# Shaping a minibinder against LtrA

A lone tyrosine sits at the edge of a hydrophobic patch on the target, group II intron-encoded protein LtrA from Streptomyces, possibly represented here by just one domain. An 85-residue minibinder covers that patch. All structures and binding effects below, however reasonable they look, are computed rather than measured.

Target: MGWGGGRFDDLYNFVADPGFLLVAWDRVRGNKGSRTAGVDGRTARSVEAGQGVEDFLGGLRSQLKDRSFRPLPVRERMIPKAGGKLRRLGIATVTDRVVQASLKLVLEPIFEGLRS

Starting binder: FEHYPKAFQALLDVLAKGSHTVKERIDKKTGNPVRVLTIGDNKIELSRAIRHGRPVLVVKITVVENGETTVYRLILPDNGDVEDQ

The two are predicted to dock like this:
Amino acid sequence: MGWGGGRFDDLYNFVADPGFLLVAWDRVRGNKGSRTAGVDGRTARSVEAGQGVEDFLGGLRSQLKDRSFRPLPVRERMIPKAGGKLRRLGIATVTDRVVQASLKLVLEPIFEGLRS
Amino acid sequence: FEHYPKAFQALLDVLAKGSHTVKERIDKKTGNPVRVLTIGDNKIELSRAIRHGRPVLVVKITVVENGETTVYRLILPDNGDVEDQ
């Protein structure tokens, strides 16, 4: 009853948590490639310069809480690999990247035992 | 890539459903640990791998609805990109 792993009653609610979203934002803005926009043309920098981080995250939390958030398609990019061949890479929107980062924070305790 | 939005949405939808249990196992073929989250009839399976020299999170989402089973996969590097299967 009290010991089992799996005392996460609503993992989705943690994804939408304001603290989690703020940490997720900080990780996204610091990643390499953060200057590359997805299909909506936005970057972390353009959010900071325009809408502002507080409004951006508040709006995103609202969309998560009311279940209106919808991931967008990735922008395809071909990048070189060894041997001169190309591989496909998907560039997610900054909004999707923040949600992904928040998801990873929620799932991170589960990861602690996944190292091989 | 064309299934990325649906796969990501499925992950969020499954996480939003009720209580869950967590189990772990070792993939006998790869030796990699797998964490299995079970939420009702649905499952989320998490593992780590290396793709193109980069660590990635591999997510398998199994959705059962009205007796129909759909499986989604996401391969997510740490930097928020999406890897093709």
């Amino acid at each position: 009853m009290g010991w089992g792993g799996g005392r996460f009653d609503d993992l989705y609610n943690f994804v939408a948590d304001p603290g989690f979203l703020l940490v997720a934002w900080d990780r996204v803005r610091g990643n390499k490639g953060s200057r590359t926009a997805g299909v909506d043309g936005r970057t972390a920098r353009s959010v900071e310069a325009g809408q502002g981080v507080e409004d951006f995250l508040g709006g995103l939390r609202s969309q998560l809480k009311d279940r209106s958030f919808r991931p967008l398609p990735v922008r395809e990019r071909m990048i070189p690999k060894a041997g001169g061949k190309l591989r496909r890479l998907g560039i997610a929107t900054v909004t999707d990247r923040v949600v992904q980062a928040s998801l990873k924070l929620v799932l991170e305790p589960i990861f602690e035992g996944l190292r091989s | 890539f064309e299934h990325y939005p649906k796969a990501f949405q499925a992950l969020l939808d499954v996480l939003a459903k009720g209580s869950h249990t967590v189990k772990e196992r070792i993939d006998k073929k790869t030796g990699n640990p797998v964490r299995v989250l079970t939420i009702g009839d649905n499952k989320i399976e998490l593992s780590r791998a290396i793709r193109h020299g980069r660590p990635v999170l591999v997510v398998k989402i199994t959705v059962v609805e009205n007796g129909e089973t759909t499986v989604y996969r996401l391969i997510l590097p740490d930097n928020g990109d999406v890897e093709d299967q």

The binder's helix 1 lies against target Y12, F69, P71, V99 and L103. Its strands cover target L107, I110, F111 and L114, and its C-terminal loop meets target R87, R88 and R97. Each mutant is made from the baseline, the best design so far, and compared with it.

## Helix 1 and the N-terminus

Binder D13, in helix 1, forms a salt bridge with target R67. What happens when D13W trades the charge for a large ring?

Result: The mutant ranks about level with the baseline and is set aside. The tryptophan finds no lasting partner, which suggests that the salt bridge contributes little.

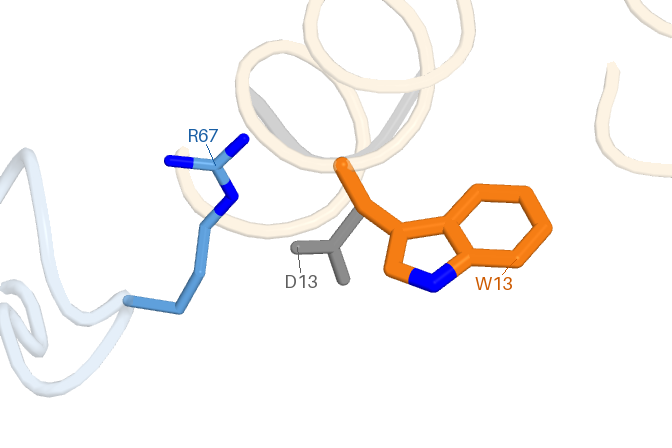
D13W beside target R67, with the old side chain gray, the new one orange and target residues blue. Here and below, any dashes link polar atoms that lie close in one sampled model; a bond that most other predictions lack is treated as absent in the text.

Binder F8 touches target P71, D96, V99, Q100 and L103, while binder L12 touches Y12, F69, V99 and L103. What do F8V and L12I do together?

Result: Predicted binding hardly moves, and neither is kept. The valine reaches only P71, and the isoleucine only Y12 and F69. Contacts gained elsewhere, including a salt bridge from binder D78 to target K104, may compensate.

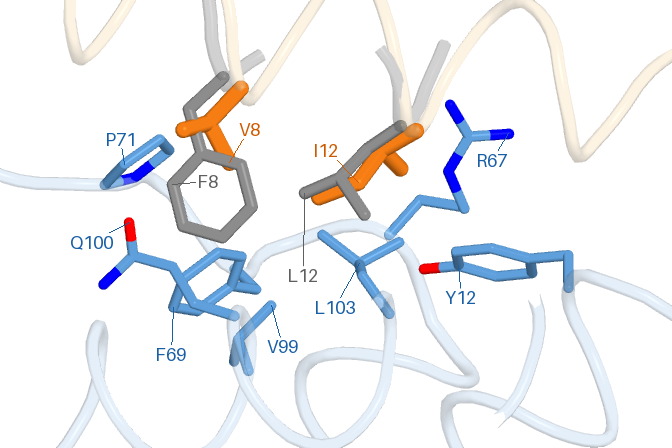
F8V and L12I among target Y12, F69, P71, V99 and L103.

Binder F1 rests on target V74, E76, R88, L89 and G90. How does a flexible chain compare with the ring in F1M?

Result: F1M is predicted to improve binding and joins the baseline. Methionine touches the same residues, so the contacts alone do not explain the gain. It may adapt more easily to these target strands.

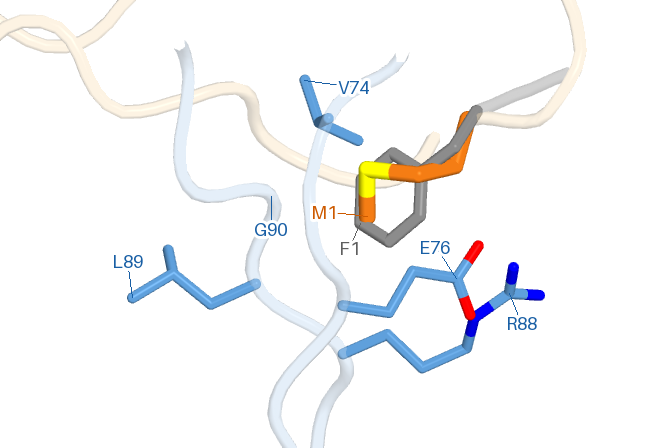
F1M against target V74, E76, R88, L89 and G90.

## Strand 3 and the loops

Binder R48, in strand 3, lies on target F111 near the like-charged R115. Binder N79 touches target N31 and makes a backbone hydrogen bond with it. How do R48K and N79D fare as a pair?

Result: The model sees no real difference, so the baseline stays. The lysine keeps F111, touches E108 and forms a salt bridge with E112, while the aspartate preserves the N31 contacts. An exposed charge pair may earn little because water competes for both partners.

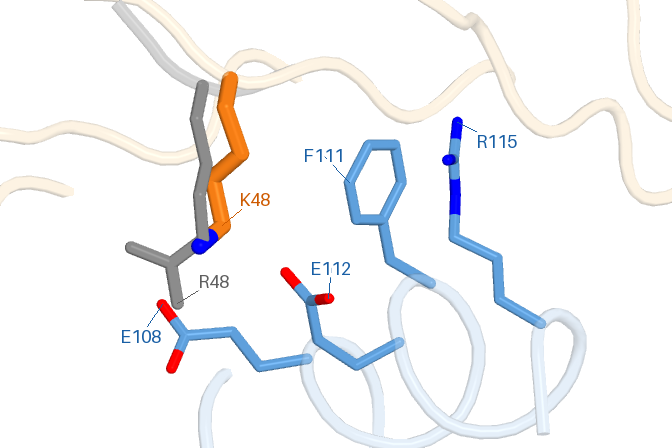
R48K with target E108, F111, E112 and R115.

Near the end of helix 1, binder L15 leans on target L11 and Y12. What follows from L15Y?

Result: This mutant is less likely to bind, by the model, and is dropped. The tyrosine keeps L11, leaves Y12 and extends to V15, L103, V106 and L107. It touches more of the target, but probably at the cost of crowding and of placing a hydroxyl among nonpolar groups.

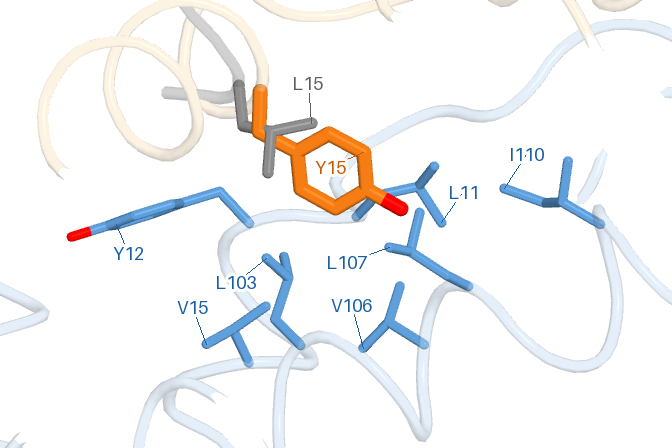
L15Y among target L11, Y12, V15, L103, V106 and L107.

Binder G18, in the loop after helix 1, only grazes target F8. What does G18W bring?

Result: A large predicted loss rules it out. The tryptophan lies against target D10, and helix 1 loses contacts with Y12, D96 and V99. The bulky indole may shift the helix.

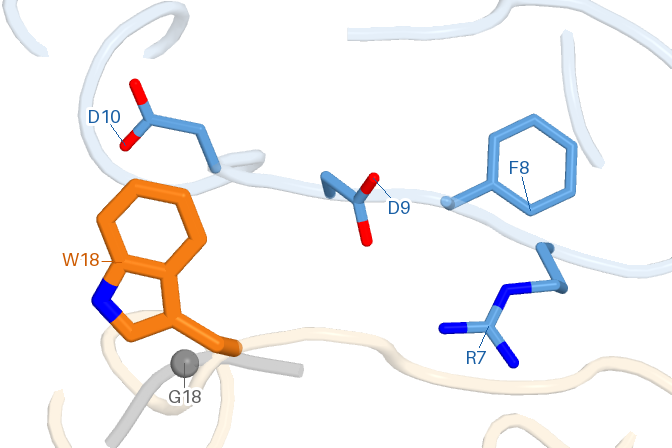
G18W beside target R7, F8, D9 and D10.

## The strands and neighboring loops

Binder L57, in strand 4, touches target F111, and binder E83 forms a salt bridge with R87. What comes of L57H with E83I?

Result: The pair leaves predicted binding much as it was and is not adopted. The histidine touches K104 instead of F111. The isoleucine gives up the salt bridge and settles against G90, backbone hydrogen-bonded to backbone. These exchanges may roughly cancel.

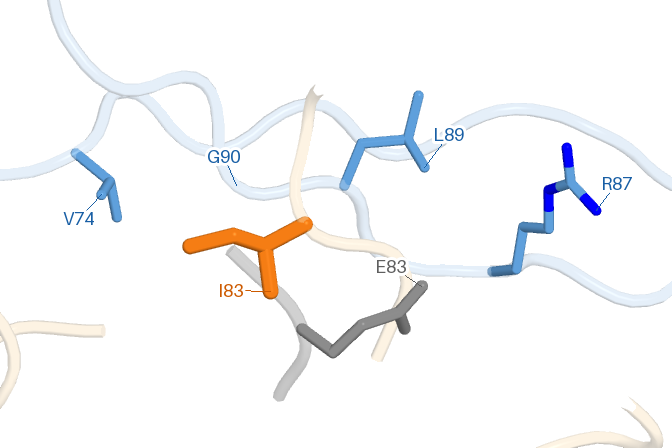
E83I near target V74, R87, L89 and G90.

Binder G18 skims target F8, as binder S47 in strand 3 skims F111. What if G18F and S47Y put rings at both positions?

Result: The mutant ranks alongside the baseline, which stays. The phenylalanine touches target D9 and D10, with a hydrogen bond between its backbone and that of D10, while the tyrosine has no stable contact. Position 18 therefore need not be glycine, at least alongside S47Y. Helix 1 again loses contacts with Y12 and V99, so those losses alone cannot explain the tryptophan's penalty.

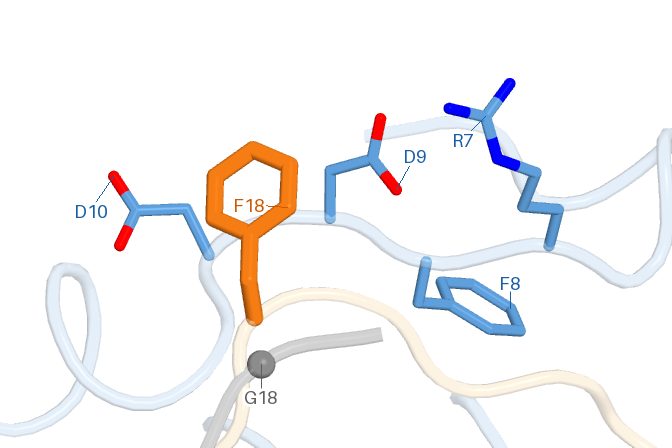
G18F beside target R7, F8, D9 and D10.

## The C-terminal stretch

Binder N79 sits against target N31, held by a backbone hydrogen bond. What does N79D do by itself?

Result: There is no clear predicted gain or loss, and N79 remains. Aspartate keeps both interactions, as one might expect from a similar shape and a bond that uses the backbone.

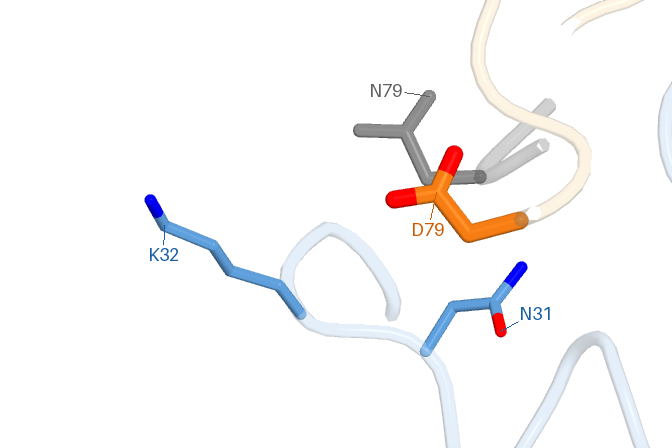
N79D next to target N31 and K32.

Binder E83 pairs with target R87. How does the charge reversal E83K turn out?

Result: The mutant is about as likely to bind, by the model, and is left behind. The lysine touches L89 instead. With isoleucine also tolerated here, the R87 salt bridge appears dispensable.

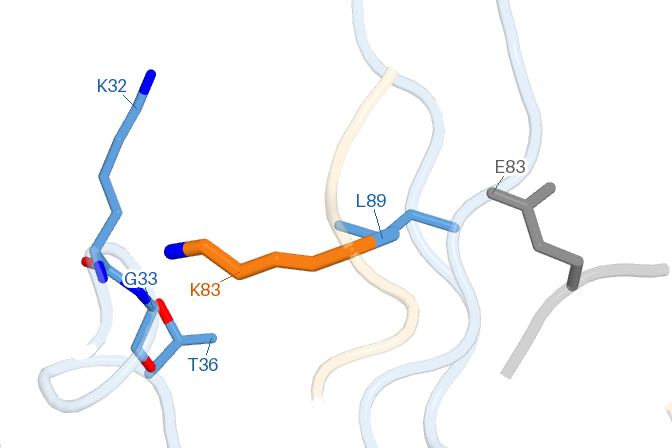
E83K near target K32, G33, T36 and L89, with the old binder laid onto the new pose.

Binder P77, just after strand 5, makes a backbone hydrogen bond with target K104. What is the effect of P77N?

Result: The mutant is expected to be a stronger binder, and P77N joins F1M in the baseline. The asparagine scarcely meets K104, so no new contact accounts for this. Removing proline's backbone constraint may let the loop settle better.

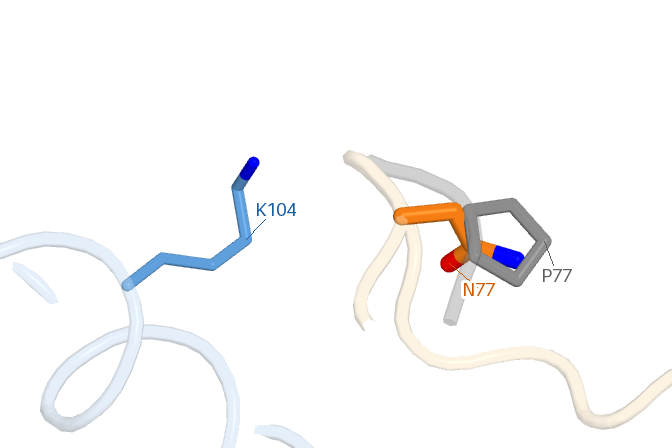
P77N beside target K104.

Binder L76, in strand 5, lies against target Q100 and K104. What does a positive charge do there, in L76K?

Result: The ranking is essentially unchanged, and leucine stays. The lysine touches and hydrogen-bonds to Q100 but leaves K104, and binder G80 loses its backbone bond to Q100. One polar contact seems to replace another.

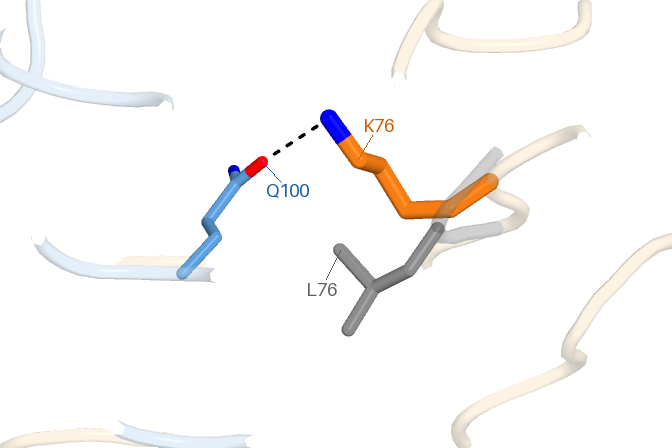
L76K at target Q100, with the old binder laid onto the new pose.

## Helix 1 and the C-terminal loop

Binder L12 nestles among target Y12, F69, V99 and L103. Binder D81 touches L89 and forms a salt bridge with R97. Where do L12F and D81N lead?

Result: Together they are predicted to impair binding severely, and both are discarded. The phenylalanine keeps leucine's partners and adds L64. The asparagine loses R97 and L89, instead touching I91 and hydrogen-bonding to the A92 backbone. Crowding at position 12, the lost charge pair or both could be responsible, since neither substitution is tested alone.

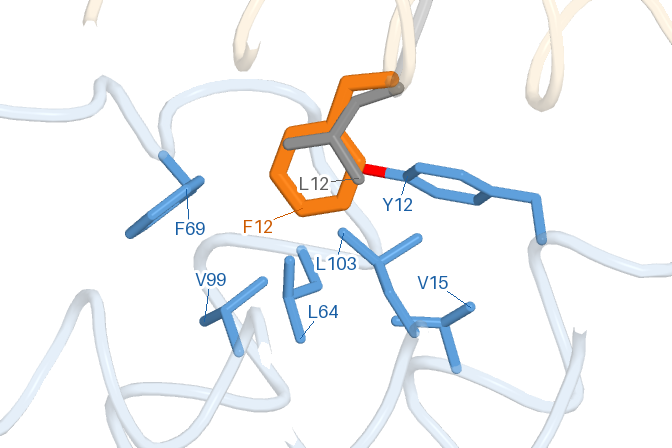
L12F among target Y12, V15, L64, F69, V99 and L103.

Early in helix 1, binder P5 rests on target P71. How does P5M compare?

Result: Predicted binding holds steady, and proline is retained. Methionine reaches P71, L72 and P73, while binder Q9 loses P71. The wider coverage of this loop apparently adds little.

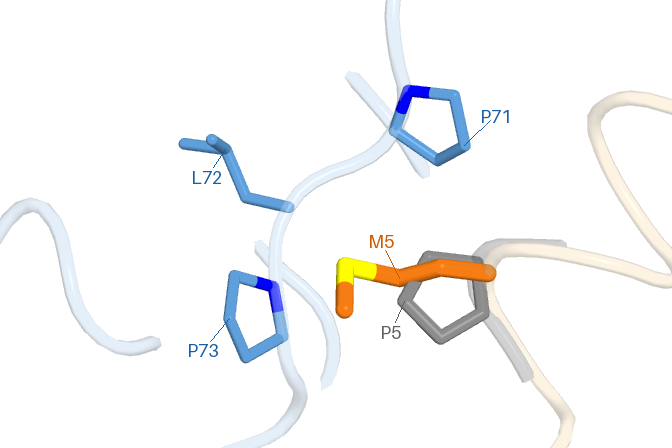
P5M along target P71, L72 and P73.

Binder F8 sits among target P71, D96, V99, Q100 and L103. What difference does the hydroxyl of F8Y make?

Result: The mutant ranks worse and is not kept. The tyrosine retains only P71 and Q100, and binder Y4 loses its hydrogen bond to D96. The earlier valine mutant lost these contacts too without a penalty, so the likelier problem is accommodating a longer, polar-tipped ring.

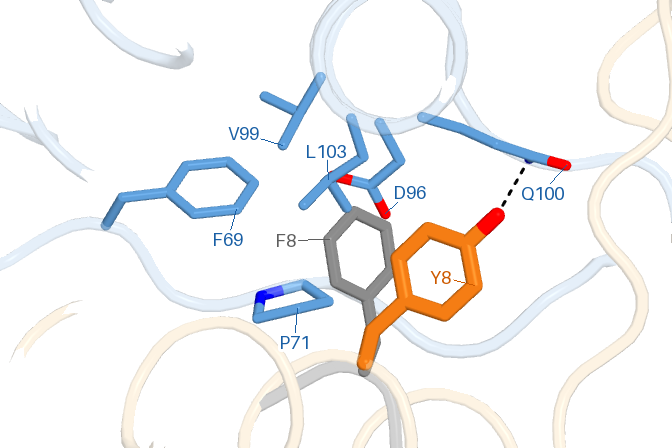
F8Y among target F69, P71, D96, V99, Q100 and L103.

Binder F8 spans that same pocket from P71 to L103, while binder G80 offers only a backbone hydrogen bond to target Q100. What do F8L and G80M yield?

Result: The pair brings a predicted gain, and both enter the baseline. The leucine touches only P71. The methionine keeps the backbone bond and lies against target V28, R97, Q100 and A101, filling space that glycine left empty. That is a plausible source of the gain, although the two substitutions cannot be separated.

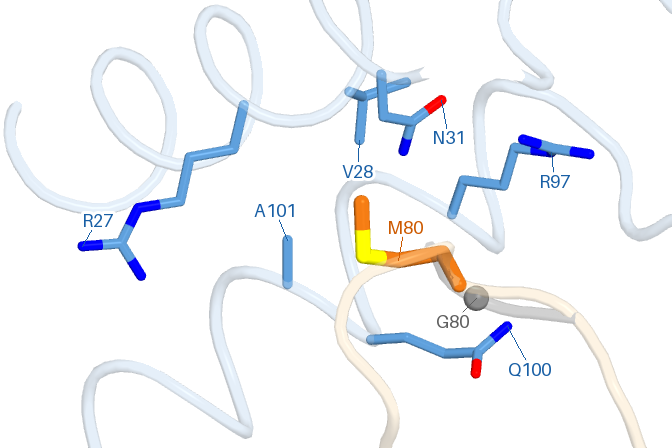
G80M among target R27, V28, N31, R97, Q100 and A101.

## The whole interface

The best design carries F1M, F8L, P77N and G80M. It ranks far better than the start, and its interface is predicted with confidence.

Final binder: MEHYPKALQALLDVLAKGSHTVKERIDKKTGNPVRVLTIGDNKIELSRAIRHGRPVLVVKITVVENGETTVYRLILNDNMDVEDQ

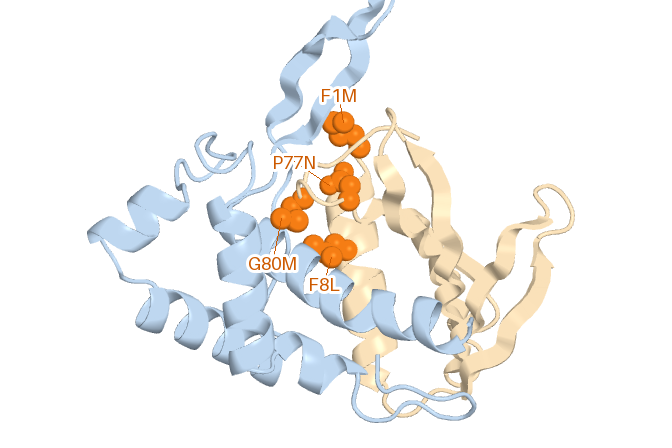
The final complex, with the target pale blue, the binder pale orange and side chains that differ from the start as orange spheres.

The predictions favor moderately sized nonpolar side chains along helix 1. Binder L11, L12 and L15 cover the patch formed by target L11, Y12, F69, V99, L103 and L107, with binder L8 against P71. The strands extend this cover over target I110, F111 and L114. Methionine is favored at binder position 1, against target V74 and R88 to G90. It also features in the best design at position 80, against V28 and A101, and asparagine is preferred to proline at 77.

Among polar contacts, the best design retains binder Y4 with target D96 and binder D81 with target R97, and the latter is prudent to keep until tested alone. The salt bridges from binder positions 13 and 83 appear optional. The predictions argue against tyrosine at 8 or 15, tryptophan at 18, and L12F combined with D81N. On this target, they favor side chains that fit the available space over those that simply touch more residues.